The target is 6-carboxy-5,6,7,8-tetrahydropterin synthase from Bacillota, and the sequence used here may be one domain of the enzyme. Its binding site is a surface made of strands, neighbouring loops and a helical residue. Against it we set a minibinder of 87 residues.

Target sequence: MVALTYIFTFEAAHCLEGYAGDCAHLHGHSYRLEVTVKGPVQADGMVIDFAVLKTLVEESIINRVDHQYLNEVVSFVPTCENLLLWFWKELGAALKPYPHLVLERLVLWETSNARAEITREMESR

Starting binder: GRLHLLDFLKVAYGRLRLRIFVLRDDDGDYVVLIQEKIDDPNDPNADWDEEIFDYPKGDPEFEEFMKAYEKLKAEYKKIREEEKRRQ

Predicted structure:
């Protein structure tokens, strides 16, 4: 078993509501998403082609969030934590055609100093 | 009301980094989020300067903003095309 990581960036804005229910916290971020998948090295010498992994993640999530106002894209409060949970679900579905692969870990940086992380071990509990 | 994104512009020119989100609410008011920084290779954690501008429906200042915004977008497109020819 070998783990592969591919790193994505996207630019998006979100608003977290204040106590009055208005958009009091409109912010834009340069997000960094680290996607880790794990599986056996196959006969061609790869776990998965990085180009295939890149396209799979771009089509399933990155193209949906990049250059967007996230409150318009998702129905939940777009915190770093909630985005990660949503990404986990979407990528899990997108990986179904690859039954030999497991989604091992996601790390989402909201700023250079702040990140959230989810792992397969966390989700199995 | 709910906000909807009308347009987004990202500029990366030299050390200048600029992000602009143009949004409109259901009542027809506009909100513009502008973020700017100068990249500092000695401080990769430099914060963005952020400003939010509210324009009520029909505000002529929004039309002035959009003229400047579209001009910036066009100028940046020319810069990106010229950089591609040099590479």
């Amino acid at each position: 078993m070998v783990a592969l990581t591919y790193i994505f960036t996207f630019e998006a804005a979100h608003c977290l509501e204040g106590y009055a229910g208005d958009c009091a916290h409109l912010h834009g971020h340069s997000y960094r998403l680290e996607v880790t998948v794990k599986g056996p090295v196959q006969a061609d010498g790869m776990v998965i082609d990085f180009a295939v992994l890149k396209t799979l993640v771009e089509e399933s999530i990155i193209n949906r969030v990049d250059h967007q106002y996230l409150n318009e894209v998702v129905s939940f409060v777009p915190t770093c934590e909630n985005l990660l949970l949503w990404f986990w679900k979407e990528l899990g579905a997108a990986l179904k055609p690859y039954p030999h692969l497991v989604l091992e870990r996601l790390v989402l940086w909201e700023t250079s100093n702040a990140r959230a992380e989810i792992t397969r071990e966390m989700e199995s509990r | 009301g709910r906000l909807h994104l009308l347009d987004f512009l990202k500029v990366a020119y030299g050390r200048l980094r600029l992000r602009i989100f143009v949004l409109r609410d259901d009542d027809g008011d506009y909100v513009v989020l502008i973020q700017e920084k100068i990249d500092d290779p000695n401080d990769p954690n430099a914060d963005w300067d952020e400003e939010i501008f509210d324009y009520p429906k029909g505000d002529p200042e929004f039309e002035e903003f959009m003229k400047a915004y579209e001009k910036l977008k066009a100028e940046y497109k020319k810069i990106r095309e010229e950089e591609k020819r040099r590479q």

The target's strands contribute Glu11 to Ala13, Leu26 to Ser30, and Thr111. Its loops supply Gly21 to Cys23, His67 to Tyr69, Ser112 and Asn113, while Glu72 sits in a helix.

All structures and outcomes here are computed, with effects drawn from comparing predicted interfaces rather than from measurement. Each candidate carries one or more replacements in the template, meaning the best design so far, and is judged against it.

## Candidate 1: R19W/L33I

If R19W/L33I is tested, it is expected to come out behind the template. The binder's Arg19, on strand 2, forms a salt bridge with target Glu11 and a hydrogen bond to target Ser30. Tryptophan lies against that region but has no charge, and both bonds disappear. On strand 3, the binder's Leu33 rests on target Leu26 and His27, whereas isoleucine only grazes Leu26.

The whole binder also shifts, and its Leu5 loses a backbone hydrogen bond to target Glu72. Either replacement could be responsible, and neither is kept.

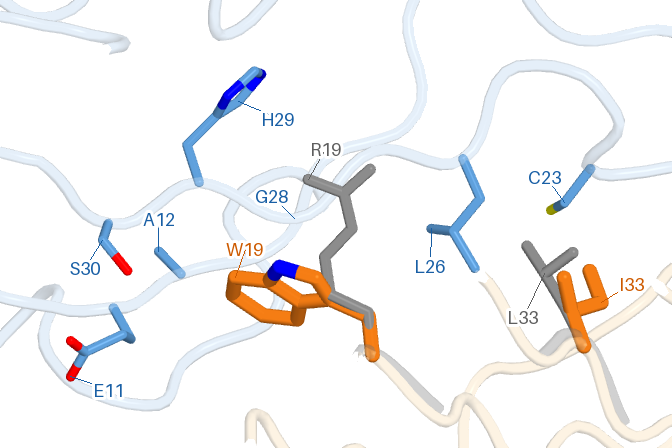
R19W/L33I near target Glu11, Leu26 and Ser30, with the old binder laid onto the new pose, old side chains in gray, new ones in orange and target residues in blue. Dashes in these pictures mark polar contacts in a single prediction; only those that persist from model to model count as bonds in the text.

## Candidate 2: L5M

Binding-wise, the L5M variant is predicted to be impaired. The binder's Leu5, on strand 1, sits against target Gln68, and its backbone bonds to target Glu72. Methionine spreads across target His67, Gln68 and Tyr69, but that hydrogen bond is lost.

Touching more of the target need not help. The longer, more flexible side chain may hold the backbone less favorably, so leucine stays.

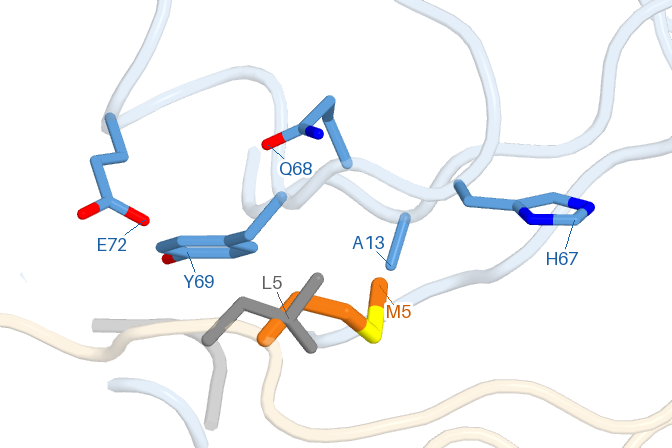
L5M beside target His67, Gln68, Tyr69 and Glu72.

## Candidate 3: E50S

E50S may leave the binder, relative to the template, about equally potent in predicted binding. The binder's Glu50, on strand 4, touches target His27 and hydrogen bonds to it. The shorter serine makes no lasting contact.

This bond therefore seems dispensable, perhaps because water can satisfy both partners nearly as well. With no gain, the template keeps its glutamate.

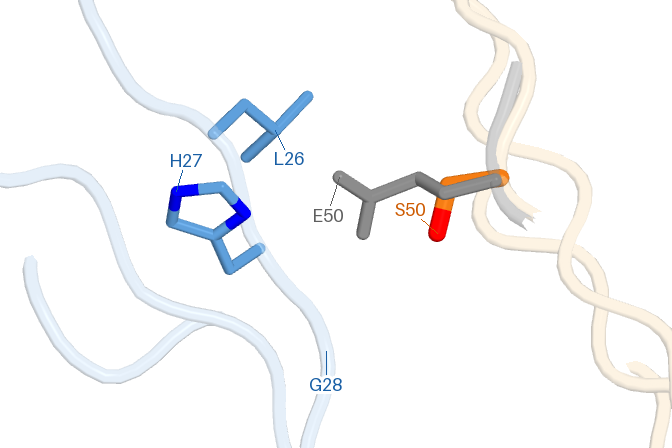
E50S with target Leu26, His27 and Gly28.

## Candidate 4: K10V

Predicted affinity for the target following K10V, with the template as reference, decreases. The binder's Lys10, on strand 1, both lies against target Glu11 and forms a salt bridge with it. Valine preserves the touch but cannot pair with the carboxylate.

Because this replacement comes alone, it is good evidence that the positive charge is useful here. Lysine is retained.

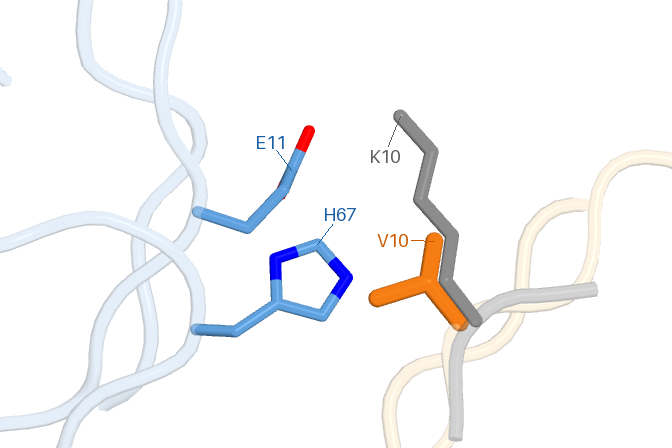
K10V next to target Glu11 and His67.

## Candidate 5: L23R/Q35A

Let's talk about L23R/Q35A. It is predicted to hurt binding badly, and the binder can no longer be placed reliably on the target.

In the template, the binder's Leu23 on strand 2 meets the ring of target Tyr69, and its Gln35 on strand 3 bonds to the backbone of target Gly28. Arginine would bring charge to a nonpolar contact, and alanine has no side-chain group for hydrogen bonding. Both are plausible causes, and the pair is dropped.

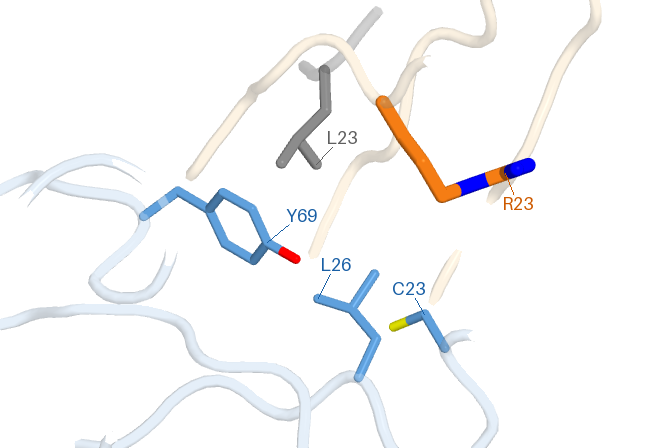
L23R near target Cys23, Leu26 and Tyr69, with the variant laid onto the earlier design's pose.

## Candidate 6: F21W/L23F

If F21W/L23F is tested, it should come out ahead of the template in line with the prediction. Both positions are on the binder's strand 2. Phe21 covers target Ala12 and Ala13, and tryptophan extends that coverage to target Glu11 and Gly28. Phenylalanine at position 23 keeps leucine's contact with target Tyr69 and adds target Leu26.

Small residues such as alanine and glycine leave room for a broad ring, while leucine and tyrosine offer it nonpolar surface. Better filling probably explains the gain, though we cannot divide the credit. Both replacements enter the template.

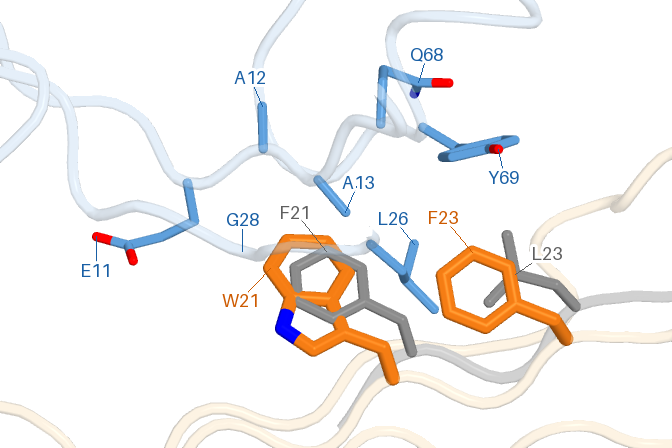
F21W/L23F among target Glu11, Ala12, Ala13, Leu26, Gly28 and Tyr69.

## Candidate 7: L3A/K10R/W21K

Binding-wise, the L3A/K10R/W21K variant is computed to be severely impaired, with no dependable placement. Alanine shortens the binder's Leu3, which reaches from strand 1 to target Tyr69. Lysine puts a charged, flexible chain where the binder's Trp21 covers target Ala12 and Ala13.

Arginine at position 10 preserves the charge facing target Glu11 and looks the mildest change, but it cannot be judged separately. None is adopted.

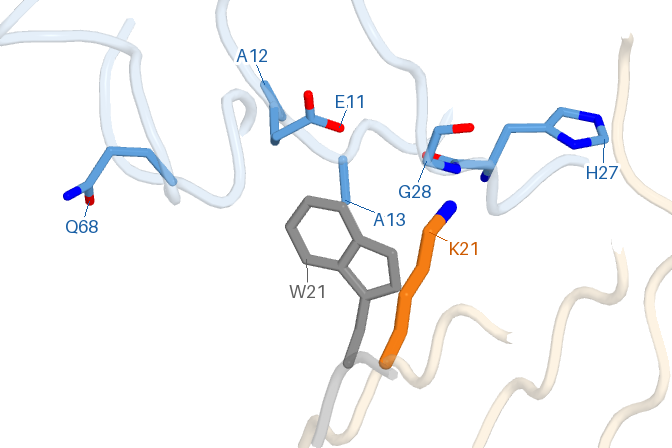
W21K by target Glu11, Ala12, Ala13 and Gly28, with the variant laid onto the earlier design's pose.

## Candidate 8: W48F

W48F may render the binder more potent than the template in predicted binding. The binder's Trp48 lies in a loop and has no persistent target contact, and phenylalanine only brushes target Ser30.

Other binder residues adjust. Trp21 gains target His67, Asn45 settles against target Ser112, and Arg19 lies against target Glu11 while giving up hydrogen bonds to target Gly28 and Ser30. The smaller ring may let the interface seat differently, although its own contact explains little. Phe48 is carried forward.

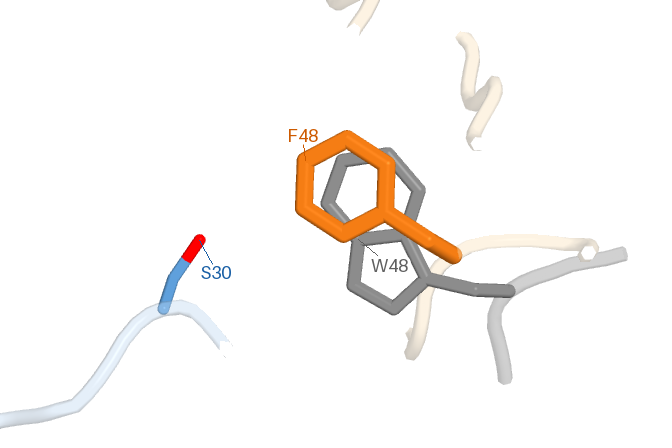
W48F near target Ser30.

## Candidate 9: K10Y/L33T

Predicted affinity following K10Y/L33T falls far below that of the template. Tyrosine at binder position 10 still touches target Glu11 but forfeits the salt bridge, as valine did. Threonine at position 33 hardly reaches target Leu26 and loses target His27.

Like isoleucine, threonine branches close to the backbone and may lack leucine's reach. Its share of the loss is uncertain, since removing Lys10 is costly by itself. The template stands.

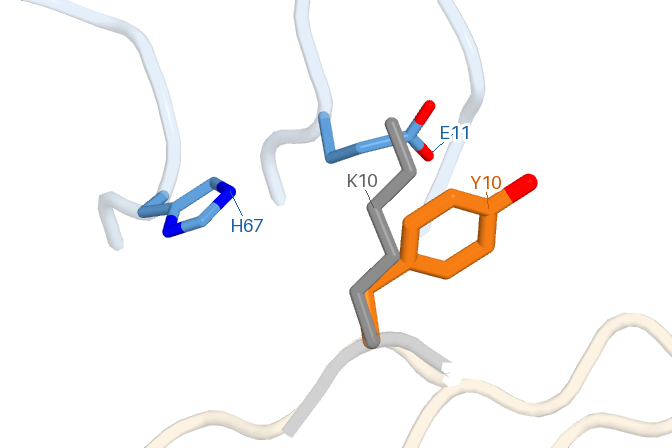
K10Y with target Glu11 and His67.

## Candidate 10: L3F/L33F

Let's talk about L3F/L33F. It is expected to hurt binding greatly. In the current template, the binder's Leu3 touches target Cys23, Leu26 and Tyr69, and phenylalanine loses Leu26. At binder position 33, phenylalanine keeps target Leu26 and His27 and adds target Gly28.

These modest contact changes do not explain so large a drop. Rigid rings may fit poorly at one or both positions, and both leucines stay.

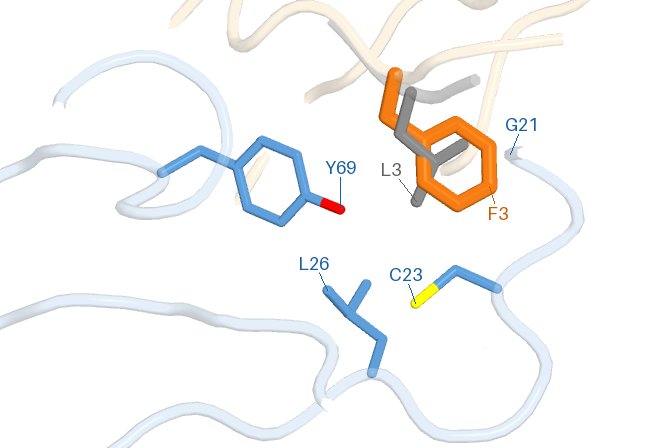
L3F beside target Gly21, Cys23, Leu26 and Tyr69.

## Candidate 11: Q35F/F48M/I52T

If Q35F/F48M/I52T is tested, it is predicted to finish far behind the template. Phenylalanine at binder position 35 still lies on target Gly28 but cannot make glutamine's hydrogen bond to that backbone. Methionine at 48 loses the faint contact with target Ser30. On strand 4, threonine at 52 gives up isoleucine's hold on target Leu26.

The binder's Glu50 also loses a bond to the backbone of target Gly28. Polar and nonpolar contacts vanish together, so no single cause stands out. The set is discarded.

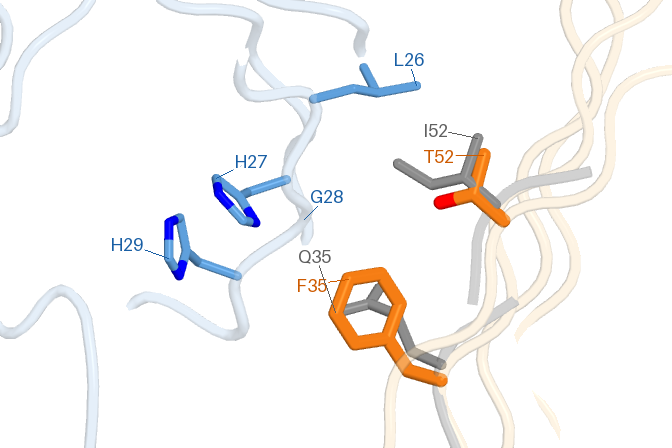
Q35F and I52T with target Leu26, His27, Gly28 and His29.

## Candidate 12: N45D/F48I

Binding-wise, the N45D/F48I variant is modelled as impaired. The binder's loop residue Asn45 rests on target Ser112 and makes a backbone hydrogen bond with it. Aspartate, similar in shape but charged, only skims target Ser112 and Asn113. Isoleucine at 48 has no stable contact.

The binder's Trp21 also loses target His67, a contact that arrived with Phe48. This loop may influence how the rest of the binder sits, though either replacement could be the cause. Neither is kept.

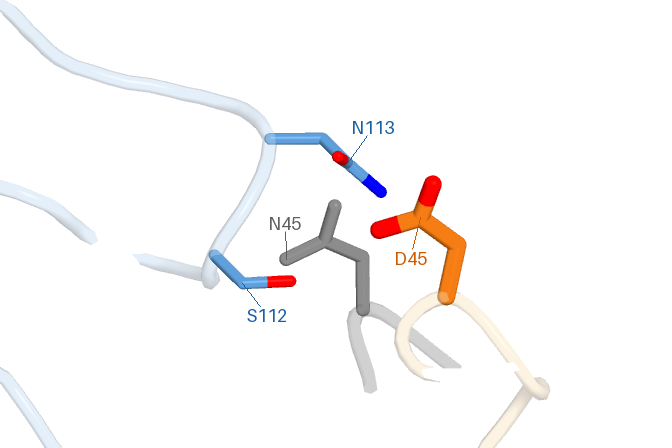
N45D near target Ser112 and Asn113, with the old binder laid onto the new pose.

## Candidate 13: L3I/R19K/I52F

L3I/R19K/I52F may render the binder far less potent than the template, and the prediction finds no trustworthy arrangement for the complex. The binder's Leu3 and Ile52 both contact target Leu26, and both change shape here. Lysine at 19 keeps its charge but has less reach than arginine toward target Glu11.

Preserving chemical class evidently does not guarantee a fit, although we cannot tell which change matters. The template is unchanged.

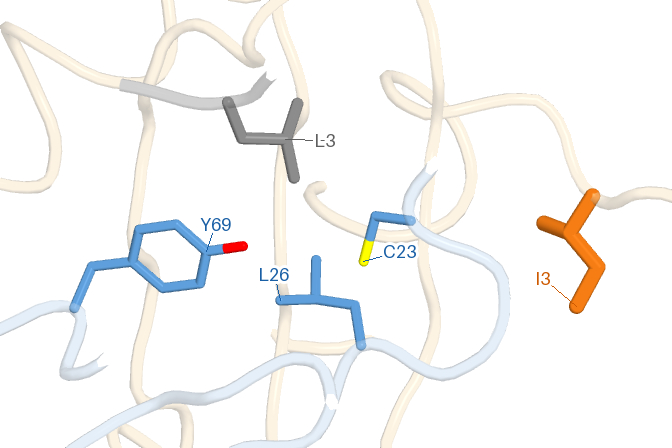
L3I by target Cys23, Leu26 and Tyr69, with the variant laid onto the earlier design's pose.

## Candidate 14: H4T/L33I

Computed affinity following H4T/L33I, with the template as reference, decreases sharply, and the binder's position becomes uncertain. The binder's His4, on strand 1, hydrogen bonds to target Glu72, and threonine may be too short to do so. Isoleucine again replaces the binder's Leu33, which rests on target Leu26 and His27.

Both candidates carrying L33I fare poorly, but neither isolates it. His4 and Leu33 remain.

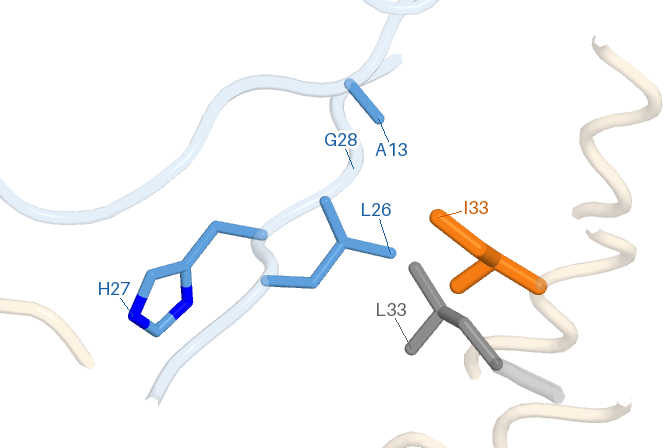
L33I with target Ala13, Leu26, His27 and Gly28.

## Candidate 15: A12D/D43Y/D54K

Let's talk about A12D/D43Y/D54K. It is predicted to help binding. On the binder, position 12 is in strand 1, position 43 in a loop and position 54 in strand 4. None holds a lasting target contact before or after replacement.

The contacts therefore do not explain the gain. An effect on the binder's own fold or charge distribution is possible but unproven. All three join the template.

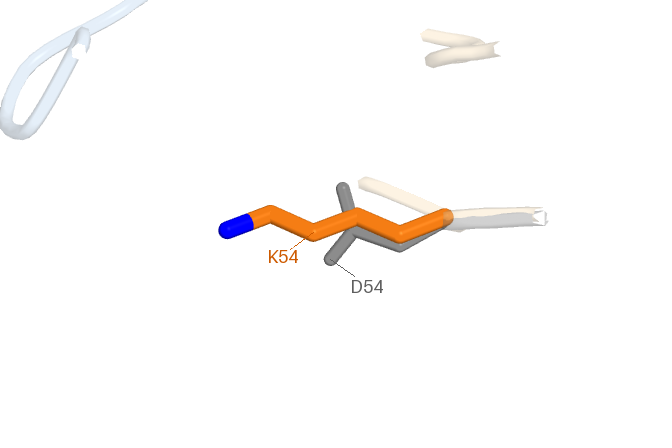
D54K, with no target residue close enough to be drawn.

## Candidate 16: L3H/R19S

If L3H/R19S is tested, it is expected to land far behind the template. Histidine at binder position 3 keeps target Tyr69 but loses leucine's contact with target Leu26. Serine at 19 scarcely reaches target Glu11, and arginine's salt bridge is gone.

A new hydrogen bond from the binder's Asp47 to target Ser112 does not compensate. The lost nonpolar contact and the lost charge pair may both contribute, and the candidate is set aside.

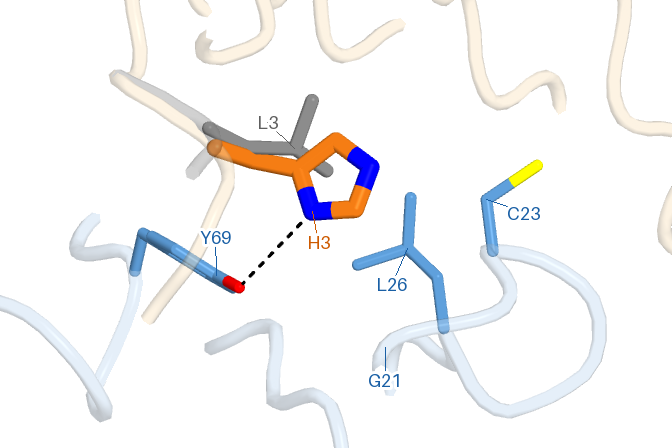
L3H near target Gly21, Cys23, Leu26 and Tyr69.

## What this target wants from a binder

The best design overall is candidate 15, which carries A12D/F21W/L23F/D43Y/W48F/D54K relative to the start. It is predicted to bind far better than the starting binder, and its interface is modelled with confidence.

Final binder: GRLHLLDFLKVDYGRLRLRIWVFRDDDGDYVVLIQEKIDDPNYPNADFDEEIFKYPKGDPEFEEFMKAYEKLKAEYKKIREEEKRRQ

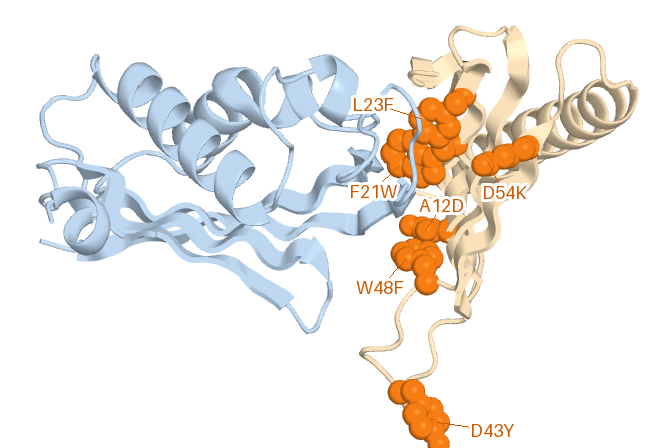
The whole final complex, with the target in pale blue, the binder in pale orange and side chains that differ from the start as orange spheres.

The predictions favor positive charge facing target Glu11, supplied by the binder's Lys10 and Arg19, with the clearest evidence for Lys10. They favor aromatic rings at binder positions 21 and 23, tested as a pair: tryptophan over target Ala12 and Ala13, and phenylalanine against target Leu26 and Tyr69. Around those rings, they favor keeping the binder's Leu3, Leu5, Leu33 and Ile52, although only Leu5 is tested alone.

The preferred design also retains hydrogen bonds from the binder's His4 and Leu5 backbone to target Glu72, from its Gln35 to the backbone of target Gly28, and from its Asn45 to target Ser112. Phenylalanine is favored over tryptophan at binder position 48, while the Glu50 side chain appears optional.

The predictions argue against removing the positive charges near target Glu11, putting charge at binder positions 21 or 23, and assuming that any hydrophobic residue can stand in for leucine. Most of these warnings rest on combined replacements, so they are firmer for each combination than for any one position.